# Recognition of the bacterial co-chaperone HscB homolog by a minibinder

Target, co-chaperone protein HscB homolog: MIDFKQSYFELFGLPEDFNIDESQLSSAFRTLQAKHHPDRFINADDQQRRLALQTTGFINEAHETLLSSRLRARYLLILNGIDFDDEVDTTHDGAFLMRQMEIREALEDVKNAKDPLARIDDIAQEISGEADALKDDFVEKMEEGKFTCAKDAVLKMKFFERLCQESKKLTEELEDELF

Starting minibinder: MSEEESRGLFEFARKLIEQAKHNSEEPNIPLGDFLDVLKHMEQDGGDPDRIAELRRLYAEYEAAQ

Nothing was measured in the laboratory: all structures and outcomes here are computational predictions.

## Contacts along the two binder helices

For K15E+I29K, predicted binding was greatly weakened relative to the starting design. On binder helix 1, K15 had formed a salt bridge with target E108, whereas glutamate put a negative charge near target E105. On helix 2, I29 had rested against target R162, Q165 and E166, and lysine kept only Q165. Binder E25 also stopped packing against target K169. Charge repulsion and lost packing were both plausible causes, but their shares could not be separated.

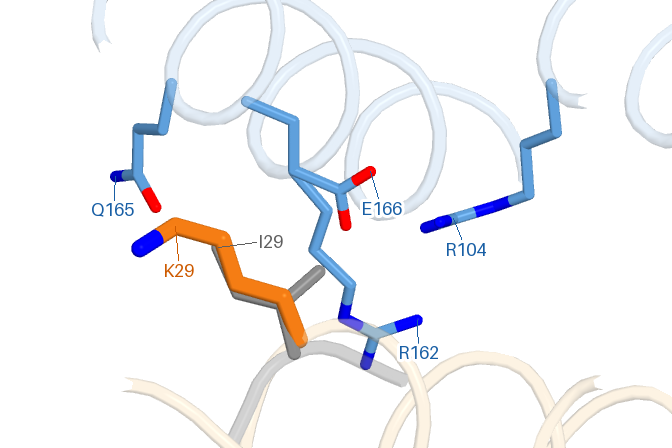
Binder substitution I29K, with the old side chain in gray, the new one in orange, and target R104, R162, Q165 and E166 in blue. The close-ups each come from a single predicted structure, whose polar contacts are dashed; the description keeps to bonds found in a majority of the models.

What H40N produced was weaker predicted binding. On binder helix 2, H40 had hydrogen-bonded to the backbone of target T91 and lain against target H92, D93, G94 and L97. Asparagine preserved the hydrogen bond but packed against L97 alone, suggesting that the ring's broad surface supplied something the bond could not replace.

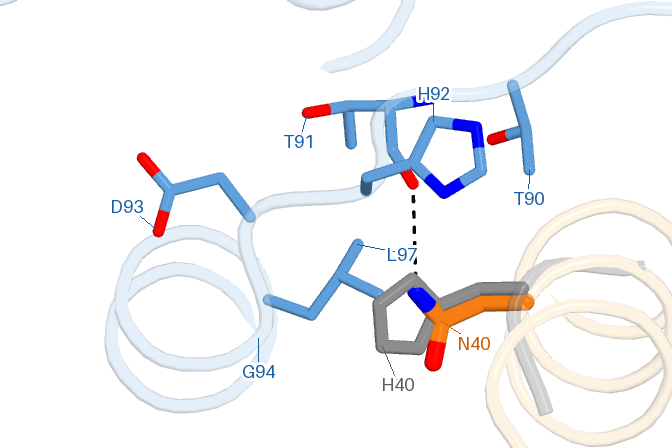
Binder substitution H40N beside target T91, H92, D93, G94 and L97.

Relative to the starting design, I29D+D36N was predicted to bind far worse. Binder D36, on helix 2, had formed salt bridges with target K158 and R162, packed against T90 and F159, and made a backbone hydrogen bond with T90. The variant could not be placed reliably on the target, so its contacts were unknown. Neutralizing D36 may have been costly, as may putting an acid at binder position 29 near target E166.

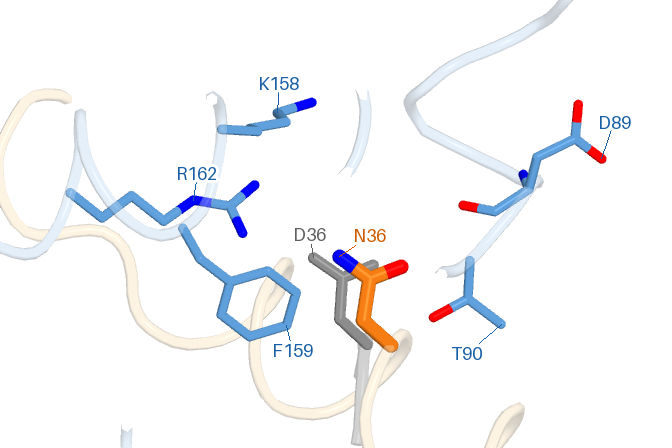
Binder substitution D36N with target T90, K158, F159 and R162.

With D36E, the binding prediction weakened. The binder's glutamate retained the salt bridge to target K158, contact with F159 and a hydrogen bond to T90, but lost the R162 bridge and the packing against T90. Since the charge was the same, the extra methylene group probably made the acid a poorer fit between the two basic residues.

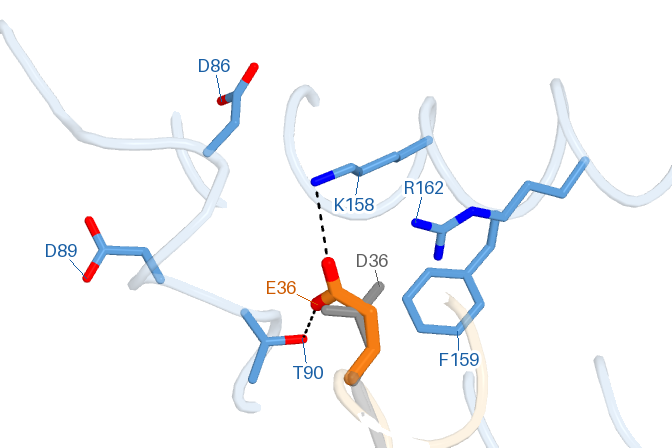
Binder substitution D36E among target D89, T90, K158, F159 and R162.

I29A+D33T left predicted binding essentially unaltered and was not kept. On binder helix 2, alanine still touched target R162 and E166 but no longer Q165. Binder D33 had formed salt bridges with target R104 and R162; threonine instead hydrogen-bonded to and packed against R104, keeping the contact with F159. Either those bridges contributed little overall, or the two substitutions offset each other.

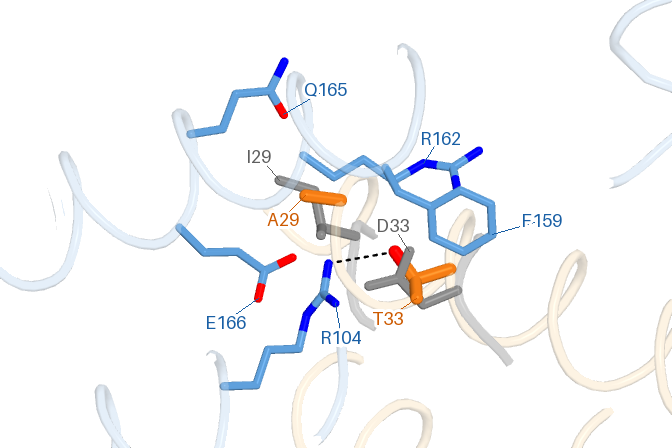
Binder substitutions I29A+D33T facing target R104, F159, R162, Q165 and E166.

Compared with the starting design, F12L+P27F was expected to bind far worse. F12, on binder helix 1, had lain against target M101 and R104, while the binder's loop residue P27 had only grazed target Q165. No dependable arrangement of the complex emerged. Removing the aromatic ring could have cost packing, and replacing proline could have loosened the loop, but this pair did not distinguish the two.

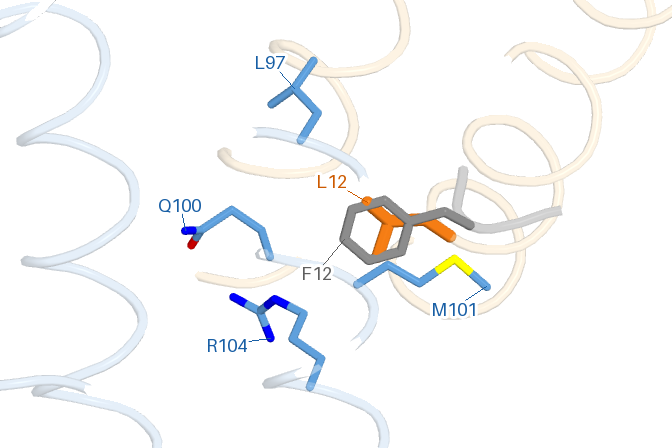
Binder substitution F12L with target L97, Q100, M101 and R104.

## Helix 2, between the target's loop and basic patch

For P30H+H40D, predicted binding was about unchanged, and the starting design remained the best so far. Binder P30 had skimmed target E166, whereas histidine packed against target R104. Aspartate at binder position 40 exchanged the ring's contacts for packing against target T90 and hydrogen bonds to its backbone and to H92, although it sat near the like-charged D89. The whole binder shifted, its L9 leaving target L97 and M98 for H92. The result therefore said little about aspartate in the original arrangement.

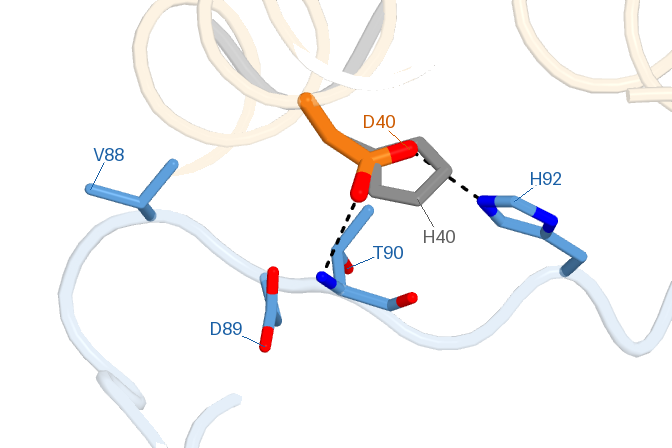
Binder substitution H40D near target V88, D89, T90 and H92, with the old binder laid onto the new pose.

What I29Q yielded was weaker computed binding. The binder's glutamine still packed against target R162 and E166 and now hydrogen-bonded to Q165. Elsewhere, binder F12 gained contact with target Q100, but binder E25 lost its packing and salt bridge with target K169, and binder D36 lost its backbone hydrogen bond with target T90. The new polar contact apparently did not repay these disturbances.

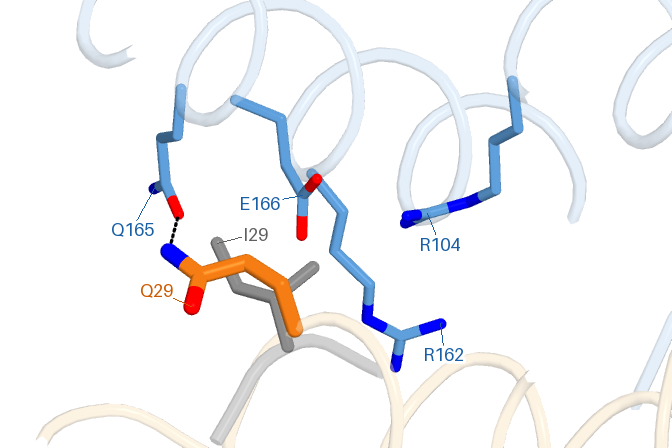
Binder substitution I29Q beside target R104, R162, Q165 and E166.

Against the best design so far, D36Y was predicted to bind far worse. The binder's aspartate had bridged target K158 and R162, and with tyrosine there was no trustworthy placement from which to read contacts. A bulky neutral ring cannot form those salt bridges, and it may also have crowded the space by target T90 and F159.

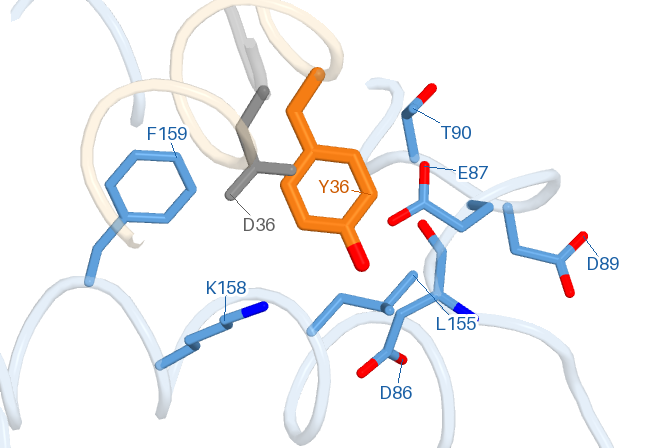
Binder substitution D36Y with target D89, T90, L155, K158 and F159.

## Along the target helix from G94 to E108

With Q19R, the binding prediction stayed about level, and the substitution was not retained. Q19, on binder helix 1, had hydrogen-bonded to target E108, and arginine replaced this with packing and a salt bridge. However, binder K15 lost its own bridge to E108, and binder D33 came near the like-charged target E166. The arginine seemed to take over an existing partner, with no net benefit.

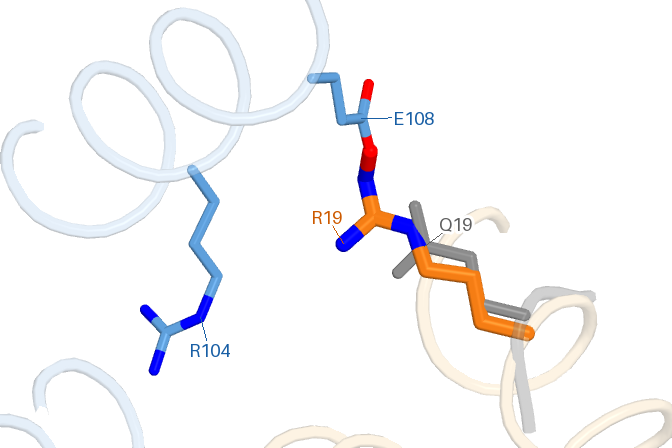
Binder substitution Q19R near target R104 and E108.

E5T+H40F produced tighter predicted binding and became the best design so far. On binder helix 1, E5 had touched target G94, whereas threonine touched M98. Phenylalanine at binder position 40 preserved the packing against target H92, D93, G94 and L97 while giving up the hydrogen bond to T91; binder D36 also lost its backbone bond with target T90. Read alongside H40N, this suggested that a ring covering the patch mattered more than the T91 bond, although neither substitution was tested alone.

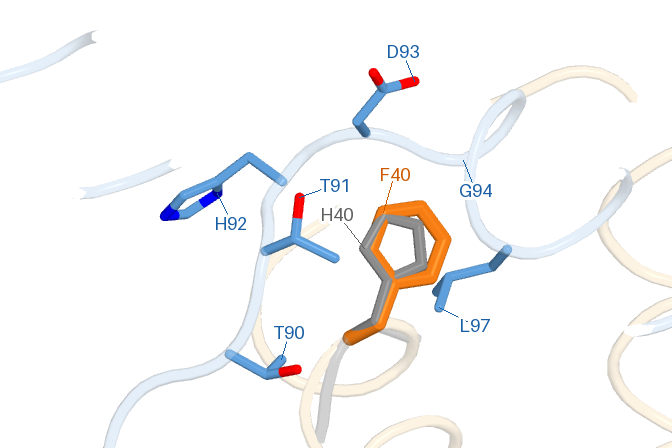
Binder substitution H40F against target T91, H92, D93, G94 and L97.

## The surfaces around target F159 and M101

Relative to the design now carrying E5T+H40F, Q19N+D36S was predicted to bind worse. The shorter asparagine at binder position 19 lost the hydrogen bond to target E108 and found no steady partner. Serine at binder position 36 touched target F159 and made a backbone hydrogen bond with T90, but the salt bridges to K158 and R162 were gone. Either loss could have contributed.

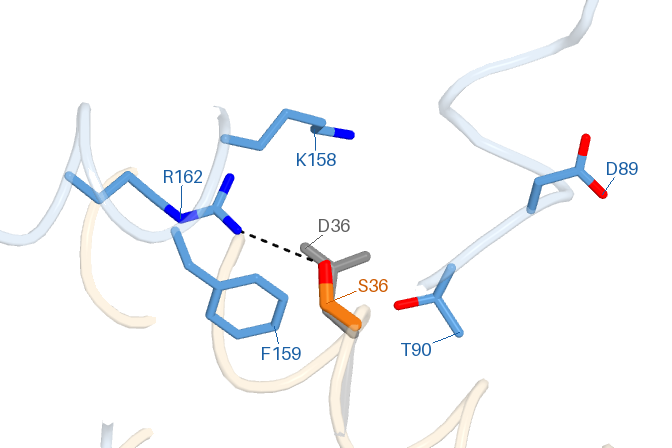
Binder substitution D36S among target T90, K158, F159 and R162.

For L9N+D36N, computed binding fell far below that of the best design so far. L9, on binder helix 1, had nestled against target L97 and M98, a nonpolar surface ill suited to an amide. D36N again removed the binder's charge opposite target K158 and R162. The modelled complex was too uncertain to show new contacts, and the decline could not be assigned to one substitution.

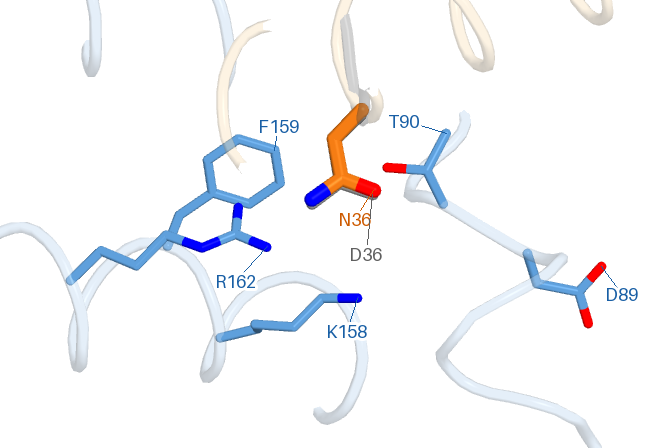
Binder substitution D36N near target T90, K158, F159 and R162, with the variant laid onto the earlier design's pose.

What F12L produced on its own was much weaker predicted binding. The binder's phenylalanine had spanned target M101 and R104, whereas leucine reached only M101. A flat ring can lie along an arginine side chain in a way that a smaller branched group cannot, so hydrophobicity alone appeared insufficient. This substitution might also have accounted for much of the earlier decline with F12L+P27F.

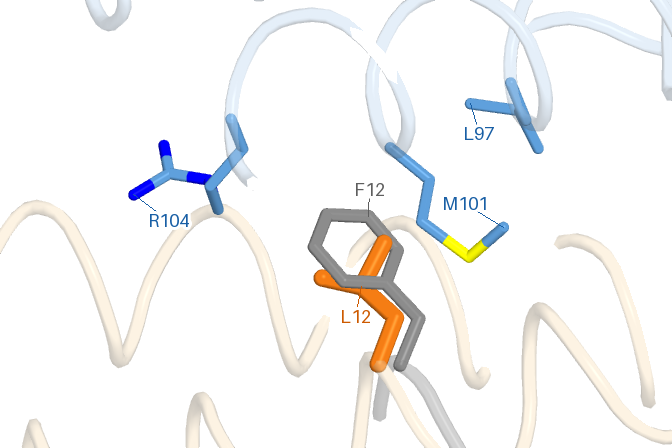
Binder substitution F12L beside target L97, M101 and R104.

## Helix 2 opposite target R104

Compared with the best design so far, D33S was predicted to bind better, and it was carried forward with E5T+H40F. Binder D33 had bridged target R104 and R162 and packed against F159, while serine only brushed F159 and R162. Binder Q19, meanwhile, gained a hydrogen bond to target R104. The smaller neutral residue may have freed R104 for this partner, or avoided the cost of stripping water from a carboxylate. The direct contacts alone did not explain the gain.

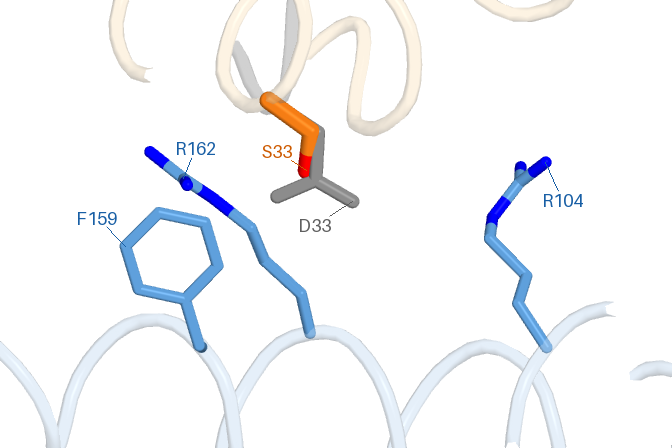
Binder substitution D33S facing target R104, F159 and R162.

With P30A, predicted binding weakened relative to the design carrying D33S. Binder P30, early in helix 2, had made only glancing contact with target R104 and E166, and alanine retained just the light touch on R104. Farther along, binder Q43 lost a hydrogen bond to the backbone of target T90. Proline's rigidity may have helped position the helix, though the local contacts offered little explanation.

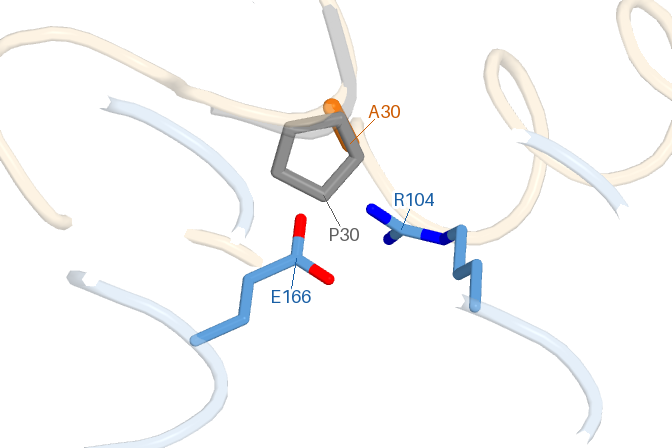
Binder substitution P30A near target R104 and E166.

## The interface as a whole

The best design overall carried E5T+D33S+H40F. It was predicted to bind far better than the starting design, and its interface was modelled with confidence.

Final minibinder: MSEETSRGLFEFARKLIEQAKHNSEEPNIPLGSFLDVLKFMEQDGGDPDRIAELRRLYAEYEAAQ

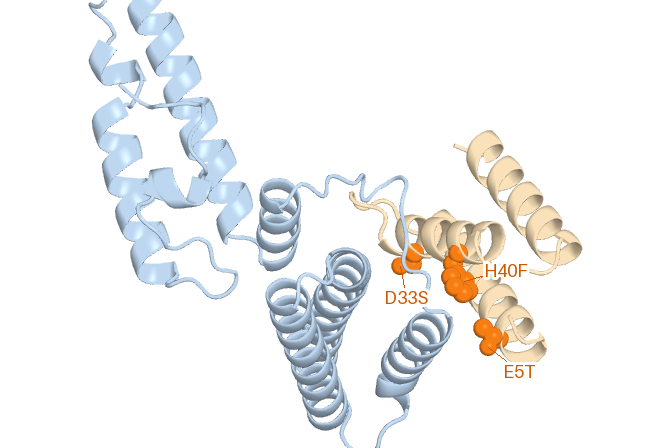
The whole final complex, with the target in pale blue, the binder in pale orange and the side chains of E5T+D33S+H40F as orange spheres.

On binder helix 1, the predictions favored an aromatic ring at position 12 across target M101 and R104, where even leucine was a poor replacement. Nonpolar L9 covered target L97 and M98, though it was changed only in a pair. Binder K15 and Q19 supplied a positive charge and a hydrogen bond for target E108, and a second positive residue there brought no predicted advantage.

On helix 2, they favored aspartate at position 36, reaching both target K158 and R162; every variant that replaced it fared worse. Position 33 did better with a small neutral serine than with an acid, despite the salt bridges surrendered. Phenylalanine at position 40, accompanied by threonine at position 5, suited the target patch from H92 to L97. Isoleucine at 29 and proline at 30 were worth keeping, although each could be replaced without net loss in one pairing. At the edges, binder E25 met target K169, and binder K39, Q43 and D44 engaged the target loop from E87 to H92, but none of these was varied.

The predictions argued against lengthening or neutralizing binder D36, trading the rings at 12 and 40 for leucine and asparagine respectively, and placing glutamine at 29. On the weaker evidence of paired substitutions, they also disfavored a charge at 29 and an acid at 15 near the target's glutamates.